Substitutions in an antibody against a winged helix-turn-helix domain

The target is a winged helix-turn-helix domain-containing protein from Gammaproteobacteria.

Target sequence: AGQGNPISLTRKEFLLLWLLASRAGEIVPRTAIASEVWGINFDSETNTVDVAIRRLRAKVDDPFEKKLIMTVRGMGYRLQAE

Starting antibody Fv, numbered sequentially along each chain (H: heavy, L: light; target residues have no prefix): VH: QVQLVESGGGLVKPGGSLRLSCVSSGFTINKHIMSWVRQAPGGGLEWVANIFAYVPVIYYVDSVKGRFTSSRDNTKNSLFLQLNSLRAEDTGIYYCTRDSKSSFNWGQGTLVTVSS VL: DVVLTQSPLSLPVILGQPASISCRSSQSLLRPFRPEELNWFQQRPGQSPRRLIYKVSNRDSGVPERFSGSGSGTDFTLEISRVEAEDVGIYYCMQSLEPLQTFGQGTKVEIK

A model of the two together, with the target as the first chain:
Amino acid sequence: AGQGNPISLTRKEFLLLWLLASRAGEIVPRTAIASEVWGINFDSETNTVDVAIRRLRAKVDDPFEKKLIMTVRGMGYRLQAE
Amino acid sequence: QVQLVESGGGLVKPGGSLRLSCVSSGFTINKHIMSWVRQAPGGGLEWVANIFAYVPVIYYVDSVKGRFTSSRDNTKNSLFLQLNSLRAEDTGIYYCTRDSKSSFNWGQGTLVTVSS
Amino acid sequence: DVVLTQSPLSLPVILGQPASISCRSSQSLLRPFRPEELNWFQQRPGQSPRRLIYKVSNRDSGVPERFSGSGSGTDFTLEISRVEAEDVGIYYCMQSLEPLQTFGQGTKVEIK
């Protein structure tokens, strides 16, 4: 049967997923995510990025067996290709 | 060979509904970003929806939110677009597309005409 | 929100001569951490579009070398070095940097 219920994302969650998907398989640094999604260059408080990733994972990873969004410690985040 | 074949278009009155299908072959539909793109009678092209790989995340153009619903059926290797509450400005040729690293594929399109 | 404006909208060309199409973006497509996502599509009469160029200057598979893309920021160009009869059709630029992707309004290329 077709996929039933699409996942509802906020605008920022969608932009974050789009950024990761457009660079699937690549590590996207926290600073790149902050710049691309929020337009901010602050070196402090990258918690915004980590919170957004956690909220995105709650919607696209945690409910499913196959996990797509990977943390690469000390480097950033990656959407798993294949 | 990669193929995308759209169907389900037709003539419908404003407020009506249609269900479009995109049957795919030569690749696994779940592994790629798929999209619906429409072309107005004057030639203008507009992205309607993006359907993400692996997850049921779909992003719609604002003008169709709440009226159009897309879905993916991996067992049929097919993409669907349910068009509800159709308006004259929805008239056009509807294509499905596949974005992959090495190529970008379009189907032949299916015509949707919304007219009194 | 990204608006692409093509110029000219109608381009009569002479076989064997060069042709050039411009695409201007309402905002810069430069990003510090990824390539510019400006693409070019061709739609021959009666056919679906096909991609010619991705990421400003990369030719898609099977696209003749006479097609080239260039530019940066807000200004991009598609060039055909020697126009052939099969090049008749409508050419669109498209950005895939931000969802939803947006197209230019198209440039109709016709043989004089």

All structures and effects on binding described here are a model's predictions, plausible estimates rather than measurements.

The first mutant combines L:P32Y and L:F33A in CDR-L1, and predicted binding is essentially unchanged. L:Phe33 rests against Thr31, Ala32 and Ser35 and forms a backbone hydrogen bond to Arg23; alanine keeps none of this. L:Tyr32, replacing a proline that only grazes the target, reaches Asn41 and hydrogen-bonds through its backbone to Ser35. Gain and loss may cancel, and the starting design remains the current lead.

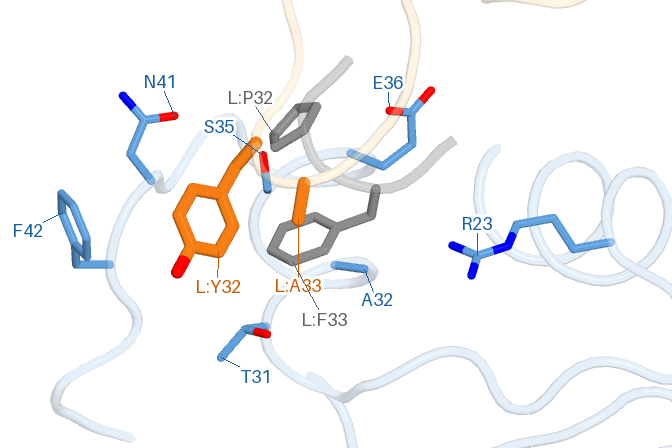
L:P32Y and L:F33A near Arg23, Ser35 and Asn41, with old side chains gray, new ones orange and target residues blue. Only one of the repeated predictions is pictured each time, with dashes for its possible hydrogen bonds; only those that persist from model to model count as bonds in the text.

With H:F52G in CDR-H2 and L:L97V in CDR-L3, the predicted effect is negative. In the lead, H:Phe52 covers a hydrophobic helical patch of Phe14, Leu17, Trp18 and Ala21, and the backbone of L:Leu97 hydrogen-bonds to Trp18. The mutant cannot be placed reliably on the target. Removing the whole side chain at H:52 is a plausible cause, though the valine may contribute.

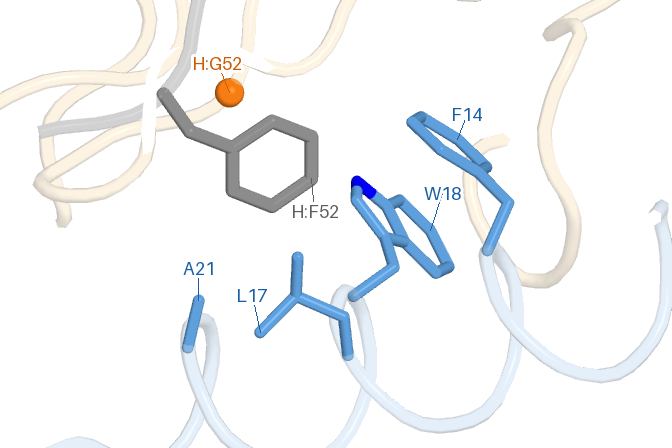
H:F52G beside Phe14, Leu17, Trp18 and Ala21.

H:V57Q with L:L97G has a neutral predicted effect. H:Val57, in CDR-H2, contacts Ile7, Leu9 and Leu17; glutamine keeps both leucines and trades Ile7 for Val60, perhaps using its methylene groups as a nonpolar surface. L:Gly97 loses the hydrogen bond to Trp18, apparently at little cost. Neither substitution is kept.

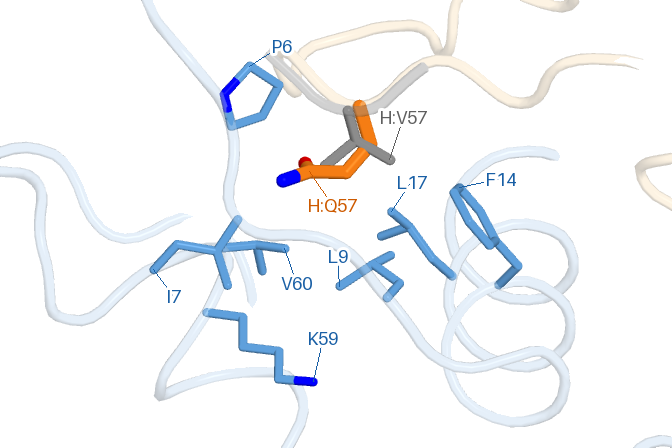
H:V57Q among Ile7, Leu9, Leu17 and Val60.

Predicted binding also holds steady with H:I58T and H:Y59F in CDR-H2. Either residue at H:58 merely brushes the target's N-terminal loop. Phenylalanine at H:59 stays against Phe14 but lacks the tyrosine hydroxyl and loses the hydrogen bond to Arg11, which therefore seems dispensable.

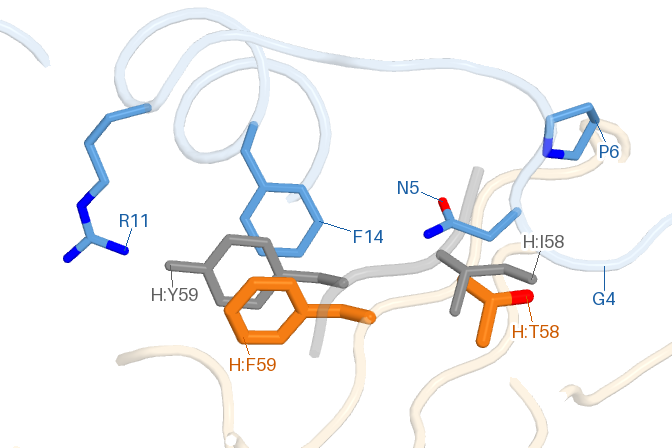
H:Y59F and H:I58T near Gly4, Asn5, Pro6, Arg11 and Phe14.

The pair H:F52T and H:Y59Q leaves predicted binding about the same. Of the four residues under H:Phe52, threonine reaches only Phe14, while H:Gln59 keeps Phe14 and gives up Arg11. The contacts do not explain this tolerance, but evidently neither position strictly requires a ring. The lead is unchanged.

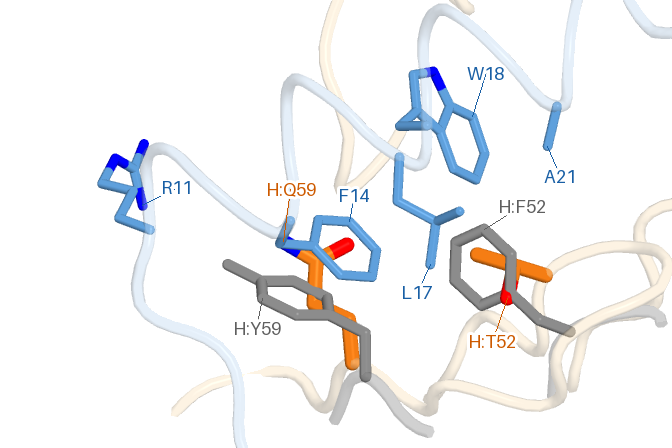
H:F52T and H:Y59Q with Arg11, Phe14, Leu17, Trp18 and Ala21.

H:I33L in CDR-H1 together with H:Y59W gives stronger predicted binding. H:Ile33 contacts Ala21, whereas leucine lies against Trp18. H:Trp59 forgoes the Arg11 hydrogen bond and offers Phe14 a broader ring. Either substitution could improve the nonpolar fit to these aromatic residues, and both are carried into the new current lead.

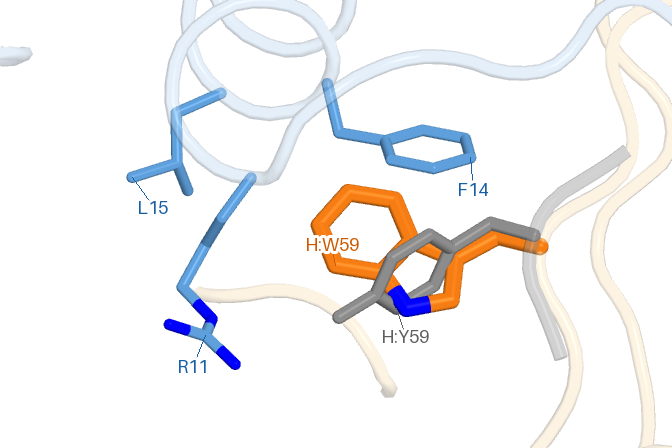
H:Y59W beside Arg11, Phe14 and Leu15.

For H:N50D in CDR-H2 with L:P99M in CDR-L3, predicted binding is weaker. H:Asn50 lies against Trp18, and L:Pro99 against Leu15 and Trp18; both replacements make only marginal contact with the tryptophan. A carboxylate is costly to bury, and flexible methionine may fit less snugly than proline, so either could be responsible.

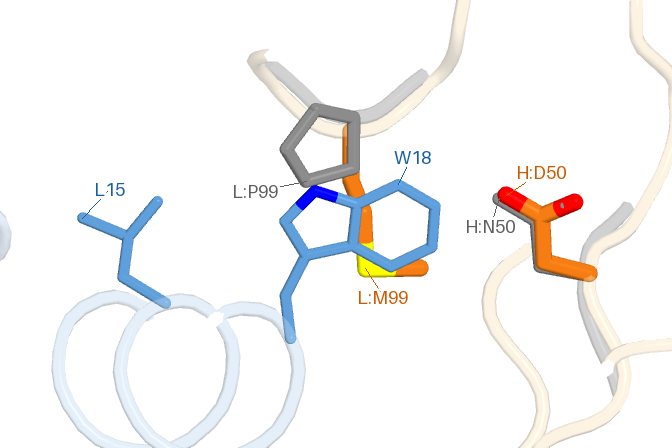
L:P99M and H:N50D near Leu15 and Trp18.

Combining H:H32Y in CDR-H1 with H:P56E in CDR-H2 makes no appreciable difference to predicted binding. Neither residue at H:32 contacts the target consistently. Glutamate loses the proline's packing against Asn5, Ile7 and Phe64 but preserves the main-chain hydrogen bond with Ile7, which may matter more. The pair is not retained.

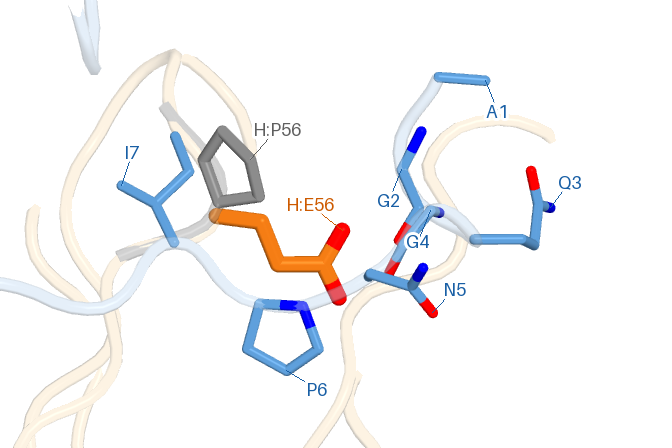
H:P56E along the target's N-terminal residues, including Asn5 and Ile7.

The predicted effect of H:Y54G in CDR-H2 and H:K101V in CDR-H3 is negative. H:Tyr54 spans Leu68, Ala81 and Glu82 and hydrogen-bonds to the Ala81 backbone, while H:Lys101 just reaches Ala24. Neither replacement holds any lasting contact. The tyrosine has more to lose, making its removal the likelier cause.

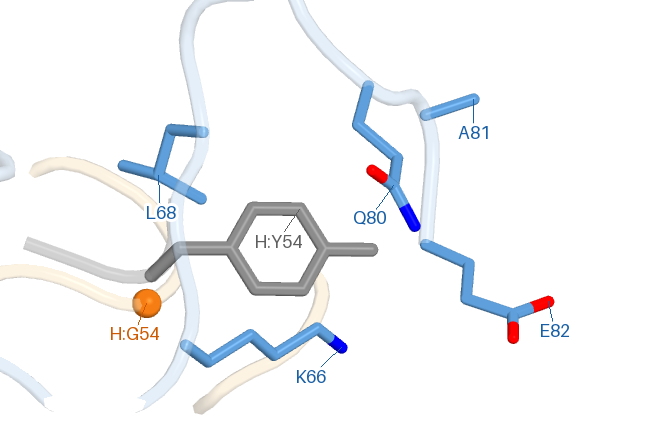
H:Y54G opposite Lys66, Leu68, Ala81 and Glu82.

H:D99S in CDR-H3 and L:P99I have a positive predicted effect. H:99 stays clear of the target as either residue, although removing its charge could act indirectly. At L:99, the proline's contacts with Leu15 and Trp18 give way to isoleucine's with Phe14 and Trp18. A compact, branched hydrocarbon plausibly suits this aromatic pair. The double mutant becomes the current lead.

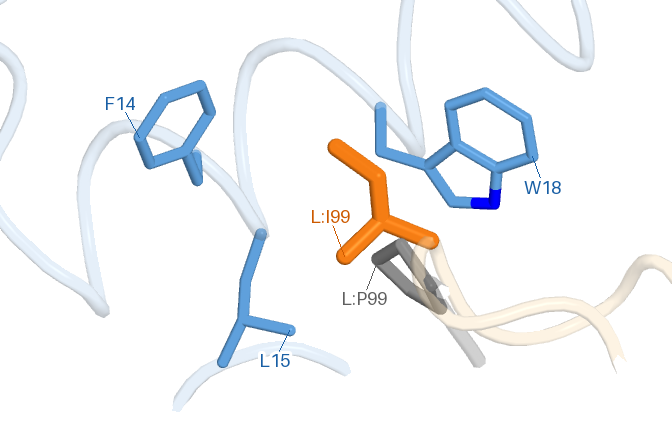
L:P99I against Phe14, Leu15 and Trp18.

Predicted binding weakens with H:L33F and L:F33Y. H:Phe33 contacts Trp18, as the leucine does. L:Tyr33 settles on Thr31, Ala32 and Ser35 without the phenylalanine's backbone hydrogen bond to Arg23, and neighboring L:Arg34 loses its salt bridge to Glu36, though it still touches that residue. The extra bulk at either site may shift CDR-L1 unfavorably.

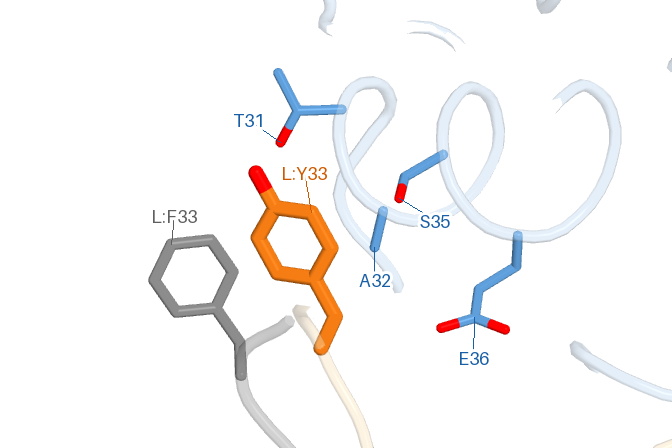
L:F33Y near Thr31, Ala32, Ser35 and Glu36.

When H:P56H is paired with L:S96I in CDR-L3, predicted binding is much weaker. Histidine loses the proline's packing on Ile7 and Phe64 and, unlike the earlier glutamate, the main-chain hydrogen bond with Ile7 as well. L:Ile96 touches Trp18 but lacks the backbone hydrogen bond that L:Ser96 makes to it. Two anchoring points thus seem to be disturbed at once.

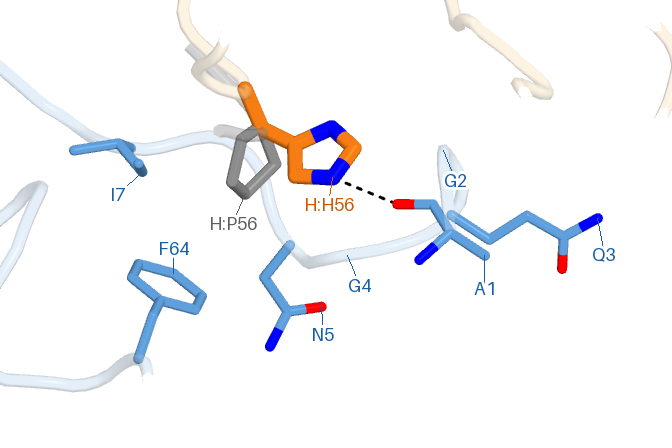
H:P56H near Gly4, Asn5, Ile7 and Phe64.

L:S96H with L:I99N has a strongly negative predicted effect. The serine's backbone bond to Trp18 and the isoleucine's packing on Phe14 and Trp18 are both at stake, and no dependable model of the complex emerges. Histidine may crowd the site, while polar asparagine is probably a poor partner for two aromatic rings.

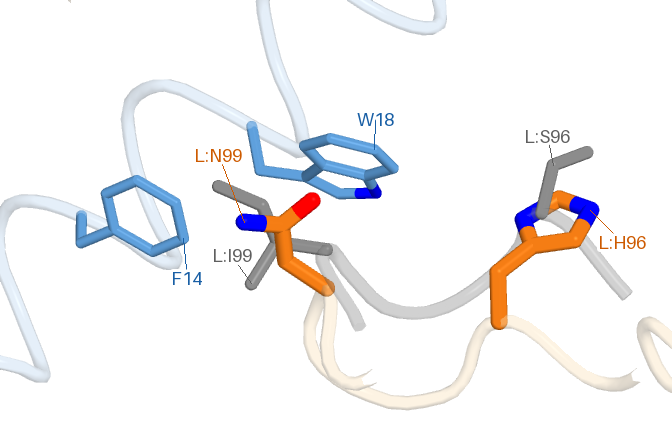
L:I99N and L:S96H beside Phe14 and Trp18.

The mutant carrying L:F33L and L:S96I likewise shows far weaker predicted binding. The original residues make backbone hydrogen bonds to Arg23 and Trp18, respectively; their new contacts are unknown because the binding mode is uncertain. All three mutants that enlarge L:Ser96 fare badly, suggesting a tight space, although each includes a second substitution.

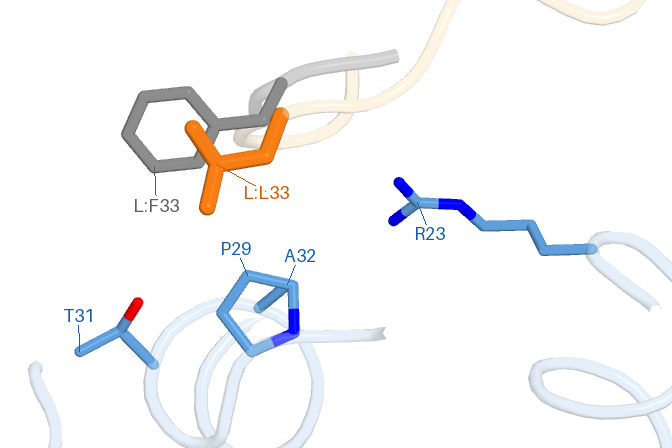
L:F33L, overlaid on the lead's pose, near Arg23, Pro29, Thr31 and Ala32.

With H:H32Y and L:F33G, predicted binding is stronger. H:Tyr32, like the histidine, has no stable target contact. L:Gly33 gives up the backbone hydrogen bond and only skims Arg23, while elsewhere H:Tyr54 gains Lys66. These contacts hardly account for the gain. Glycine may let CDR-L1 relax, but H:H32Y, previously part of a neutral pair, could also contribute. Both substitutions join the current lead.

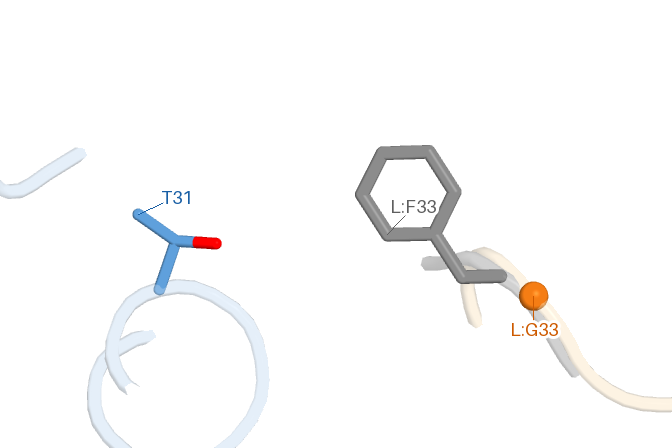
L:F33G near Thr31.

H:N50L combined with L:I99Y makes predicted binding much weaker. Leucine loses the asparagine's faint contact with Trp18. L:Tyr99 adds Leu15 to the isoleucine's Phe14 and Trp18, and L:Glu98 gains a salt bridge to Arg11. However, H:Phe52 loses Ala21, and H:Tyr54 leaves Lys66 and Leu68 for Ala81. The larger ring may displace the heavy chain, so a local gain in contact need not help the whole interface.

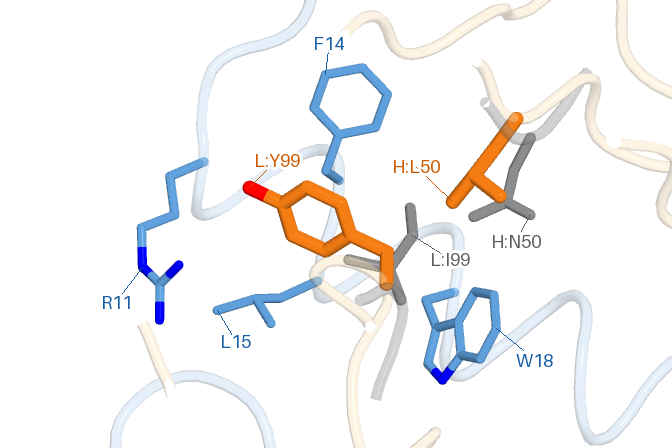
L:I99Y and H:N50L near Arg11, Phe14, Leu15 and Trp18.

The best design therefore carries H:H32Y, H:I33L, H:Y59W, H:D99S, L:F33G and L:P99I. Its interface is modeled with confidence, and its predicted binding is far stronger than that of the starting antibody.

Final sequence: VH: QVQLVESGGGLVKPGGSLRLSCVSSGFTINKYLMSWVRQAPGGGLEWVANIFAYVPVIWYVDSVKGRFTSSRDNTKNSLFLQLNSLRAEDTGIYYCTRSSKSSFNWGQGTLVTVSS VL: DVVLTQSPLSLPVILGQPASISCRSSQSLLRPGRPEELNWFQQRPGQSPRRLIYKVSNRDSGVPERFSGSGSGTDFTLEISRVEAEDVGIYYCMQSLEILQTFGQGTKVEIK

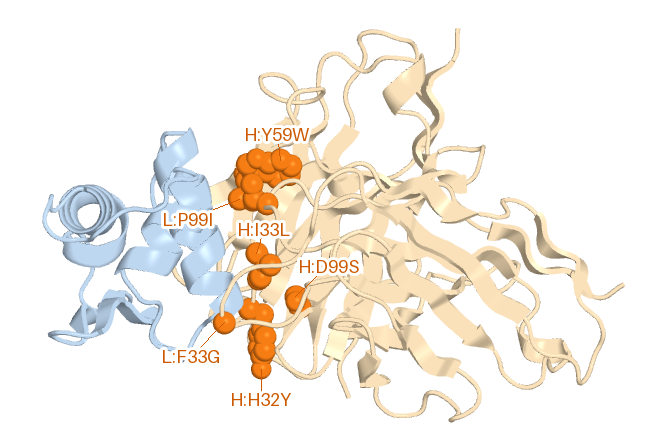
The final complex, with the target pale blue, the antibody pale orange and side chains that differ from the start as orange spheres.

The predictions favor a close nonpolar fit around the target's Phe14 and Trp18: leucine at H:33, phenylalanine at H:52, tryptophan at H:59 and isoleucine at L:99, although threonine at H:52 with glutamine at H:59 is tolerated. CDR-H2 extends this surface through H:Val57 on Ile7, Leu9 and Leu17, a main-chain hydrogen bond from H:56 to Ile7, and the H:Tyr54 ring near Lys66, Leu68 and Glu82. At the edge, the best design has glycine at L:33 and a salt bridge from L:Arg34 to Glu36.

They disfavor enlarging L:Ser96, putting methionine, asparagine or tyrosine at L:99, replacing H:Asn50 with aspartate or leucine, reducing H:Phe52 or H:Tyr54 to glycine, and breaking the main-chain bond to Ile7. Because every substitution is tested with a partner, these preferences are inferences from pairs.